Side-chain fit at a strand edge of a UspA domain-containing protein

This site on a UspA domain-containing protein posed two chemical problems at once. The edge of a β-strand offered backbone groups that needed hydrogen-bond partners, while the neighboring helices and loops mixed hydrophobic side chains with charged ones that are costly to take out of water. A 66-residue minibinder had to accommodate both.

The target sequence was: MKRILIPVDGSRHAVHAVRAMLDARAYDPVERVELLTVQVPLQAGKIGRGLSQADIDAYHQEEGEAALRDASALLAEAGVAFGERIEIGAAAETIARVAAEIDADEIYMGTRGLGSVAALFLGSVATKVLHLTELPVTLVK

The starting binder sequence was: MTPIEKALLKAGERYEEYIEKYKGEENPLFKFTVDPEPLDGKNVLRAIYHIIIPKGVIEEEMVIPY

This is the structural model for those sequences.
């Protein structure tokens, strides 16, 4: 049985990746899922001046919780064992690091485009992740 | 374009071919898994395609040196 890392950003594509994983469970059994959202660091200039570290932390926590909400609900409804992780930083590097930390067997990533799958790899987070890990990366449509 | 990016484009093109080939099946689910683990110390990209349909699972594989 597999331990799977699923990066999510709150989009319907991330939720679709979770649902597709759930639909494939009869073929490819899943032991545990770790949901990961990687937040872009809040830049003080974007909101103005005078933000405390507590304000920044609360912002990232709230944004991270929002990004995880729909995916977590699906896993809970399906009765799949899962954890949640909110990280701040560069997406690909964080995904590779967390995958190693949880001893993941595979990384699932949803696709955003309705166009060519080939176009999704040019400069994408998935391509960067593939440079940073030896783990399989699964793309779901 | 880097060598791994070229390999990914080839794998993606083959994935699109499988989607077109099986899109007429009842409720197909398509998975595209890319395994970058080296084979015998060589850089290869192992592309694994699963087409999941009510009557079973079809698995195809493409190994792309890069």
């Amino acid at each position: 049985m597999k331990r799977i890392l699923i990066p999510v950003d709150g989009s319907r594509h991330a939720v679709h990746a979770v649902r597709a994983m759930l639909d494939a469970r009869a073929y490819d059994p899943v032991e545990r899922v770790e949901l990961l959202t990687v937040q872009v660091p809040l830049q003080a200039g974007k909101i103005g001046r005078g933000l405390s570290q507590a304000d920044i932390d609360a912002y990232h926590q709230e944004e991270g919780e929002a990004a995880l909400r729909d995916a977590s609900a699906l896993l809970a409804e399906a009765g799949v064992a899962f954890g949640e992780r909110i990280e701040i930083g560069a997406a690909a590097e964080t995904i590779a690091r967390v995958a190693a930390e949880i001893d993941a067997d595979e990384i699932y990533m949803g696709t955003r485009g309705l166009g060519s799958v080939a176009a999704l790899f040019l400069g994408s987070v998935a391509t960067k992740v593939l440079h940073l890990t030896e783990l399989p990366v699964t793309l779901v449509k | 374009m880097t060598p791994i990016e070229k390999a990914l484009l080839k794998a993606g093109e083959r994935y699109e071919e499988y989607i077109e080939k099986y899109k007429g099946e009842e409720n197909p689910l398509f998975k595209f898994t890319v395994d970058p683990e080296p084979l015998d110390g060589k850089n290869v990209l192992r592309a694994i395609y699963h087409i999941i349909i009510p009557k079973g699972v079809i698995e195809e594989e493409m190994v792309i040196p890069y």

All structures and binding effects described here, however reasonable, were computed rather than measured. In the starting model, the binder's first strand paired with target V137 and L139, and its first helix lay across target V117, F121, T127 and L130. Each mutant was made from, and compared with, the incumbent, meaning the best design up to that point.

The double swap I4->L and Y15->W was predicted to stabilize the complex. Both sat in the binder's first helix, where L4 kept the isoleucine's contacts with target L130 and H131. Y15 had touched target V117, whereas the broader indole reached T111, L120, L139, V140 and K141, and binder F30 gained a backbone hydrogen bond with target K141. That made tryptophan the likelier contributor, though neither swap was tested alone. This mutant became the incumbent.

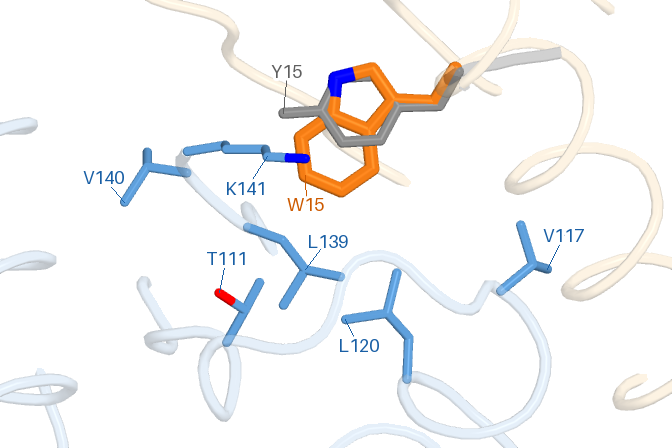
Y15->W, with the old side chain in gray, the new in orange, and target T111, V117, L120 and L139 to K141 in blue. Each close-up shows one of several predicted models, with close polar atoms joined by dashes; some don't hold up in repeat predictions, and the text doesn't count them.

L9->P was predicted to be deleterious. The leucine had rested against target V117 and A118, while proline met only A119, and neighboring binder L8 lost target T127. Proline lacks an amide hydrogen and probably disturbed the helix, so leucine stayed.

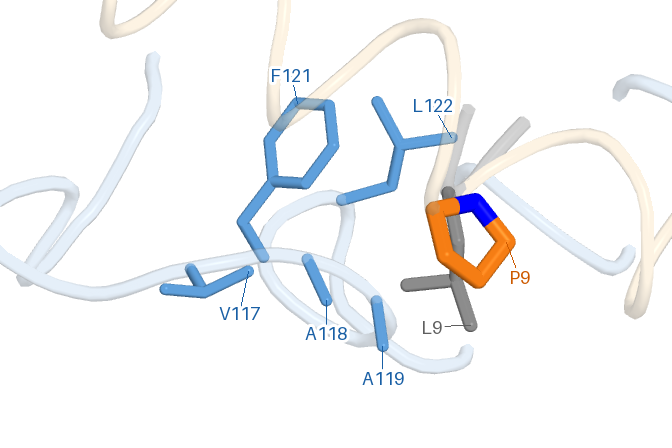
L9->P beside target V117, A118, A119, F121 and L122.

V34->Q was predicted to destabilize the complex severely. In the first strand, valine had contacted target L130 and V137 and made a backbone hydrogen bond with the latter. Glutamine merely grazed L130, the bond disappeared, and binder D35 and P36 also lost contacts. A polar amide apparently suited this hydrophobic spot poorly.

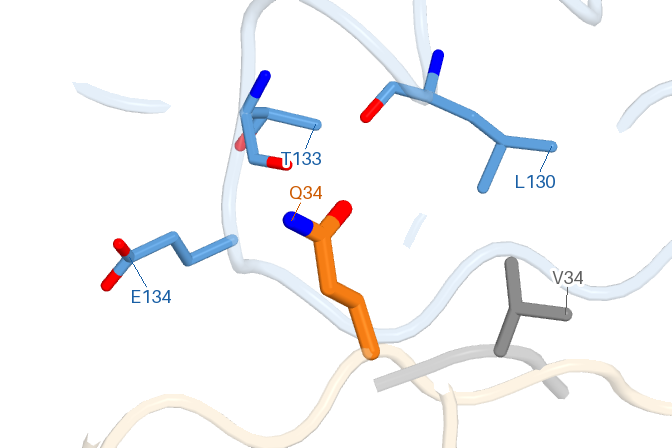
V34->Q near target L130, T133 and E134, with the old binder superimposed on the new pose.

One residue along, D35->Y was predicted to be neutral and was not kept. Aspartate and tyrosine both leaned on target P136, and the ring found no additional partner.

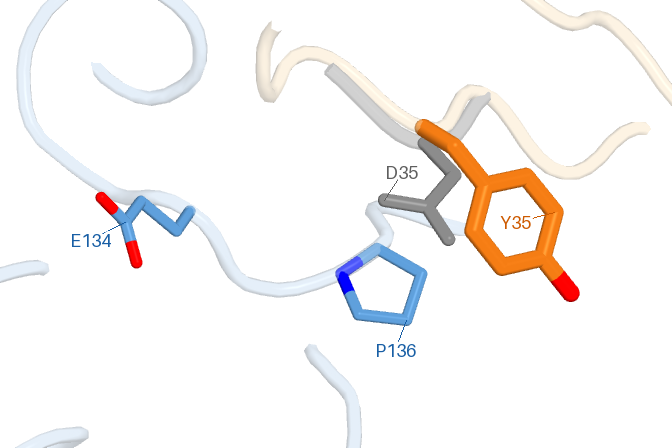
D35->Y with target E134 and P136.

For F30->I, the prediction was a less stable complex. This strand position lost its backbone bond with target K141, and binder M1, L8 and L9 each gave up a contact. New salt bridges from binder E16 and K31 to target K141 and E106, respectively, evidently did not compensate.

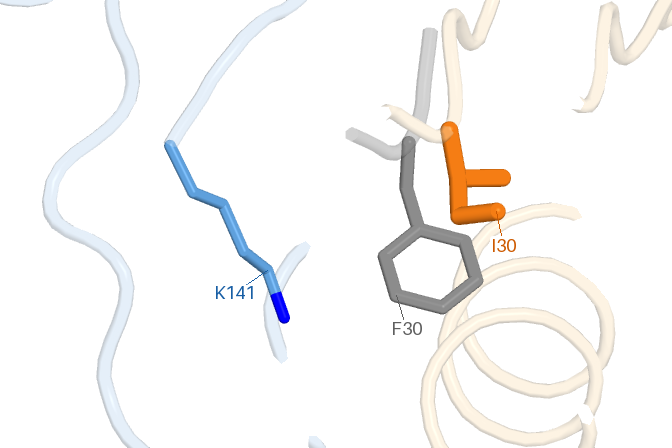
F30->I next to target K141.

Together, E5->H and F32->W were predicted to be deleterious. On the helix, histidine retained target T127, added L122 and F121, and hydrogen-bonded to the F121 backbone. On the strand, tryptophan reproduced the phenylalanine's contacts with target F121 and L139. Binder M1 and L8, however, lost target L122 and T127, respectively. Crowding was plausible, but this pair could not assign the blame.

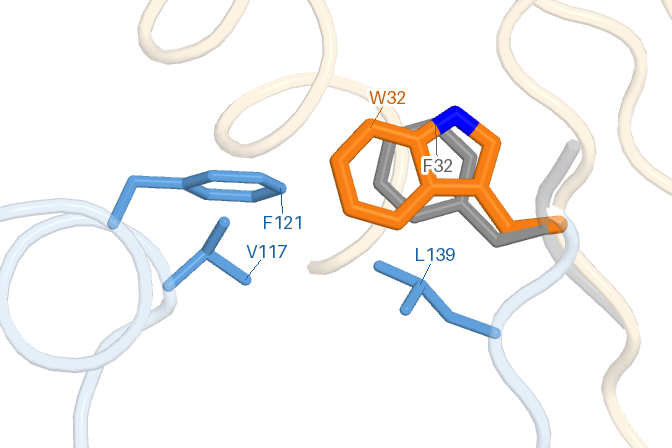
F32->W among target V117, F121 and L139.

P36->F was predicted to destabilize the complex. Like the proline at this end of the strand, phenylalanine touched target L130 and E134, so its bulk bought no new partner. Binder V34 meanwhile lost its packing against target V137, perhaps reflecting a local shift.

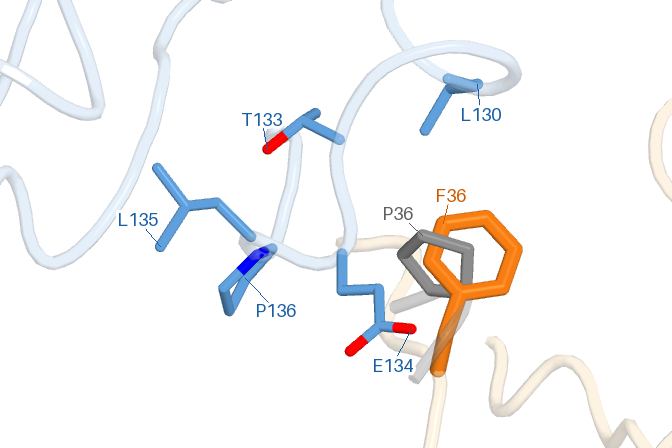
P36->F beside target L130 and T133 to P136.

The F30->W mutant was predicted to leave stability about unchanged, and the incumbent stood. Tryptophan preserved the backbone bond with target K141 and also lay against that residue. Set beside the isoleucine result, this suggested that an aromatic side chain here supported the strand pairing better than a β-branched one.

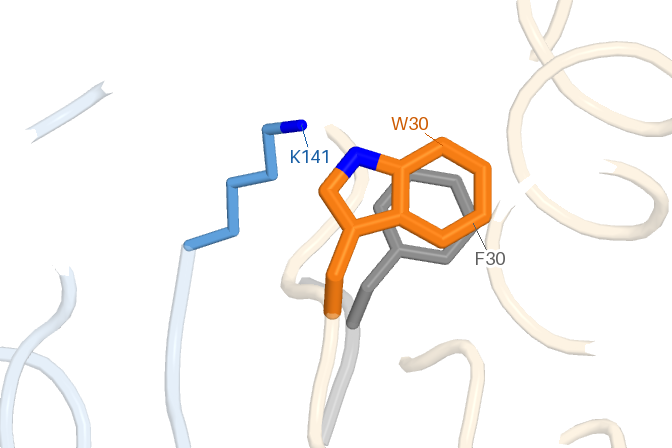
F30->W alongside target K141.

Combining E5->I with I52->A was predicted to be deleterious. I5 touched target T127 as the glutamate had, while shortening residue 52 in the binder's second strand kept target Y27 but gave up A24. Binder M1 and L8 lost the same contacts as in the earlier mutant involving E5, so either swap could have been responsible.

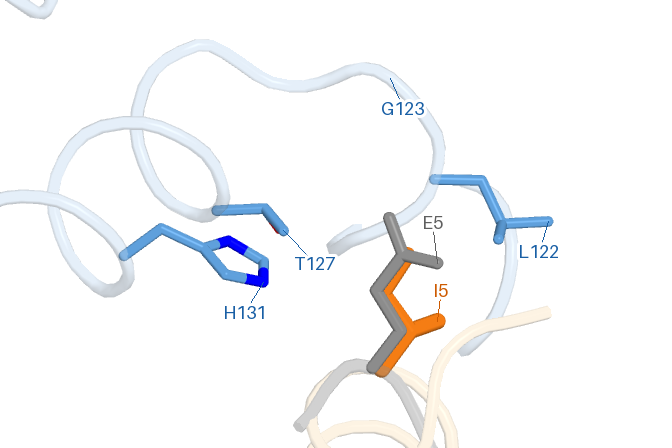
E5->I near target L122, G123, T127 and H131.

P36->K was predicted to be beneficial and was carried forward. Where proline had simply rested against target L130 and E134, lysine formed a salt bridge with E134 and hydrogen bonds to the backbone of L130 and T133. A target helix gives way to a loop here, and the free carbonyls typical of a helix end, together with the nearby carboxylate, probably made a good site for an ammonium group.

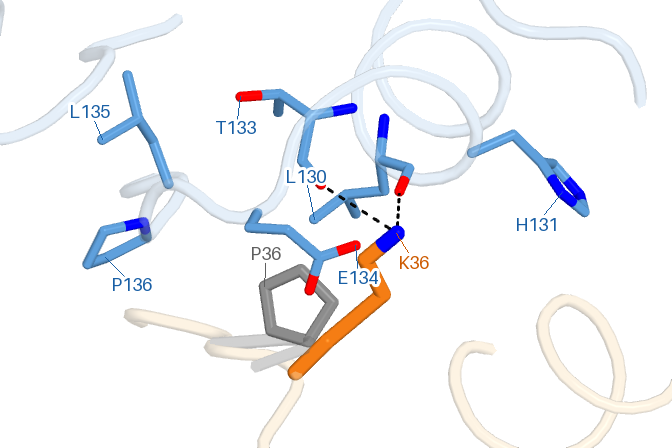
P36->K with target L130, H131 and T133 to P136.

F32->L was predicted to stabilize the complex greatly, giving a new incumbent. Leucine kept the backbone bond with target L139 but shed the ring's contacts with F121 and L139. Elsewhere, binder M1 regained target L122, and W15 picked up target V117. The local contacts did not explain so large a gain, although a smaller side chain may have let the binder's helix settle more comfortably.

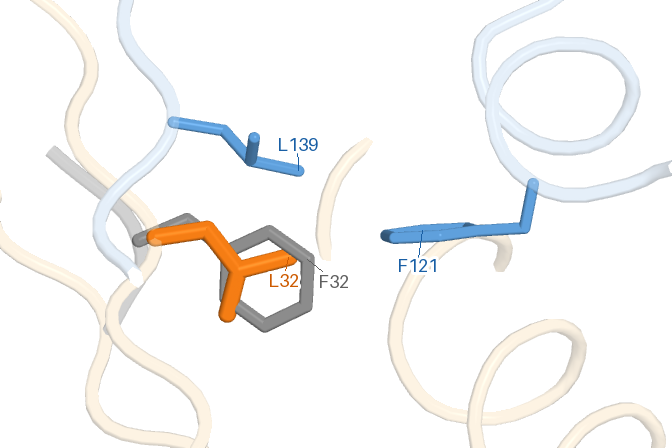
F32->L facing target F121 and L139.

The prediction for V34->M was neutral. Methionine kept target L130 and the backbone bond with V137, while trading packing against V137 for F121 and L139. The longer reach brought no clear advantage, possibly because ordering a flexible side chain has a cost.

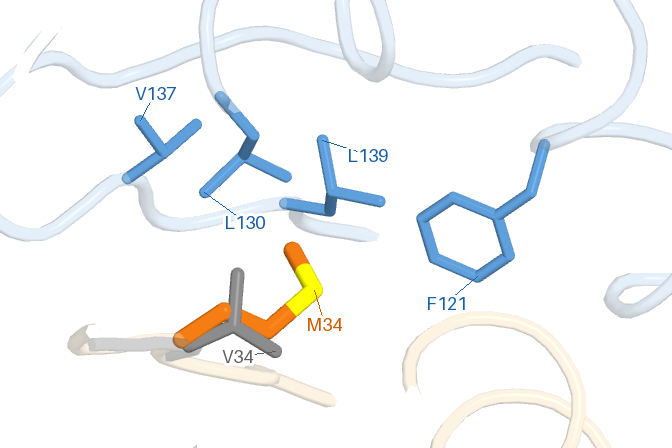
V34->M among target F121, L130, V137 and L139.

V34->I was likewise predicted to be neutral, so valine remained. Isoleucine no longer nestled against target V137 but held the backbone bond and the L130 contact. Taken with methionine and glutamine, it implied that hydrophobicity mattered more here than exact shape.

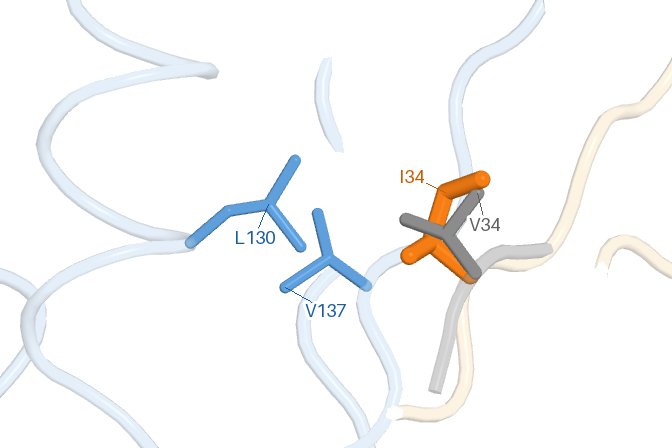
V34->I beside target L130 and V137.

The pair L8->W and H50->F had little predicted effect on stability and was not adopted. On the helix, tryptophan kept target F121, T127 and L130, added A126 and L139, and hydrogen-bonded to T127. On the second strand, F50 lost the histidine's contact with target Y27. A gain and a loss may have cancelled, or neither swap may have mattered much.

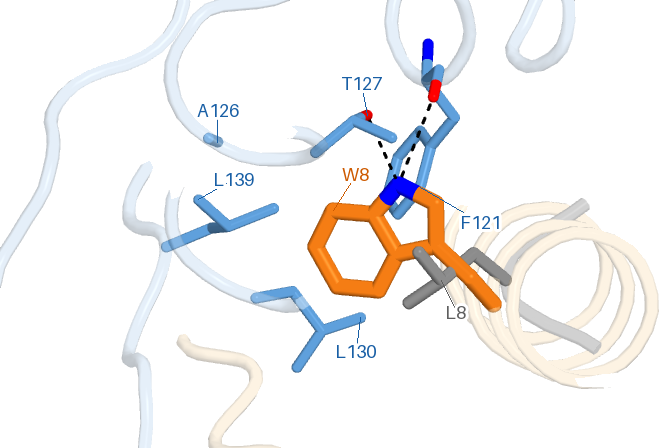
L8->W with target F121, A126, T127, L130 and L139.

L32->A was predicted to destabilize the complex. The backbone bond with target L139 survived, but binder L4, E5 and V34 lost packing against target L130, T127 and V137, respectively. Leucine had presumably filled space that kept helix and strand in position, which a methyl group could not do.

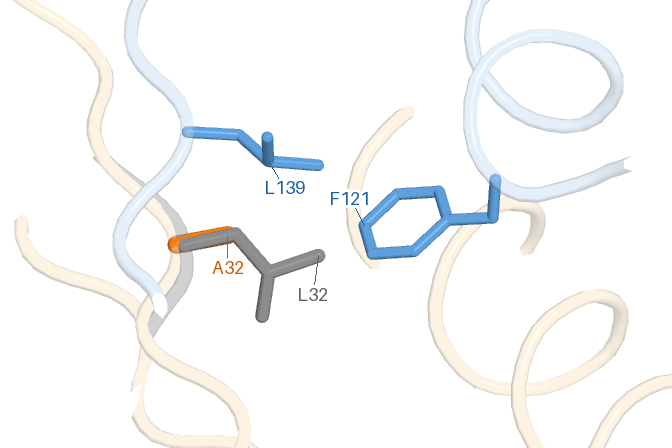
L32->A near target F121 and L139.

W15->D with K36->H was predicted to be strongly deleterious. Tryptophan had covered target V117, L139, V140 and K141, whereas aspartate only brushed K141. Histidine kept the hydrogen bonds to the backbone of target L130 and T133 but lacked the salt bridge with E134. Since hydrophobic cover and a charge pair went together, their shares of the loss could not be separated.

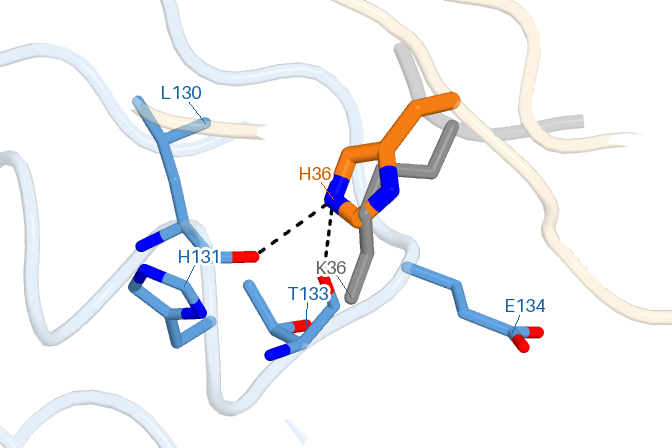
K36->H beside target L130, H131, T133 and E134.

On the helix, E13->W was predicted to be neutral and was not retained. Glutamate had scarcely reached target A118, and tryptophan settled against V117. Binder W15 in turn lost its contact with target V117, and binder E16 its hydrogen bond to that residue's backbone, so the new ring seemed mainly to replace existing interactions.

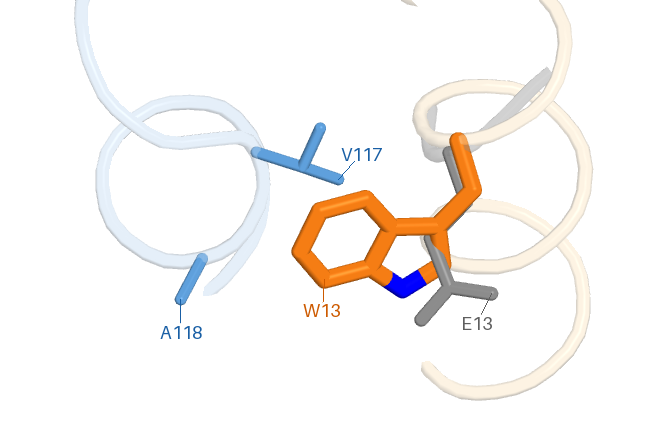
E13->W next to target V117 and A118.

L32->W was predicted to destabilize the complex sharply. The indole kept the backbone bond and restored aromatic contacts with target F121 and L139, but binder M1 and L9 lost target L122, and W15 lost target V117. A large ring probably wedged the helix away. With phenylalanine and alanine also behind leucine, this position appeared to prefer an intermediate size.

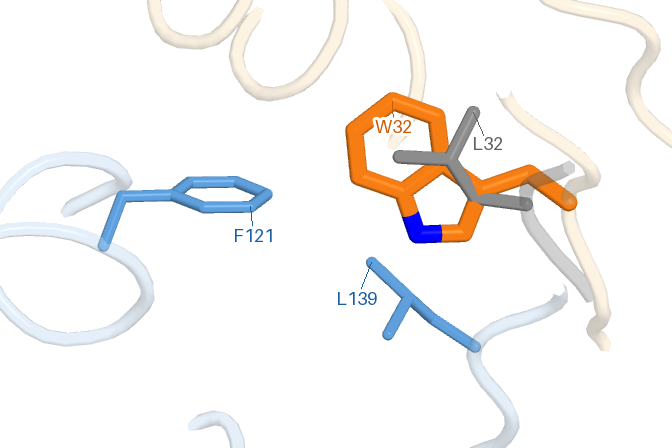
L32->W facing target F121 and L139.

The best design overall carried I4->L, Y15->W, F32->L and P36->K. Its interface was modelled with confidence, and it was predicted to form a far more stable complex than the starting binder.

Its sequence was: MTPLEKALLKAGERWEEYIEKYKGEENPLFKLTVDKEPLDGKNVLRAIYHIIIPKGVIEEEMVIPY

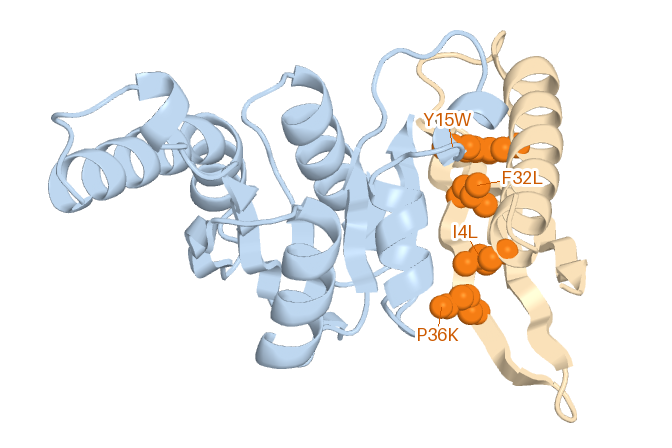
The whole final complex, with the target in pale blue, the binder in pale orange, and side chains that differ from the start as orange spheres.

The predictions favored a binder whose strand paired through residues 30, 32 and 34 with the backbone of target K141, L139 and V137. Along that strand they preferred an aromatic residue at 30, a medium aliphatic one such as leucine at 32, a hydrophobic one at 34, and lysine at 36 to meet target E134 and the nearby backbone. On the helix, the favored design placed leucines at 4, 8 and 9 over the target's helical surface and tryptophan at 15 against target L139 to K141, although positions 4 and 15 were never varied alone. The models disfavored proline at 9, isoleucine at 30, a large ring or a tiny side chain at 32, a polar amide at 34 and phenylalanine at 36. Extra bulk at 13 or 35 earned nothing, and a side chain's fit with the rest of the interface appeared to matter more than how much of the target it touched.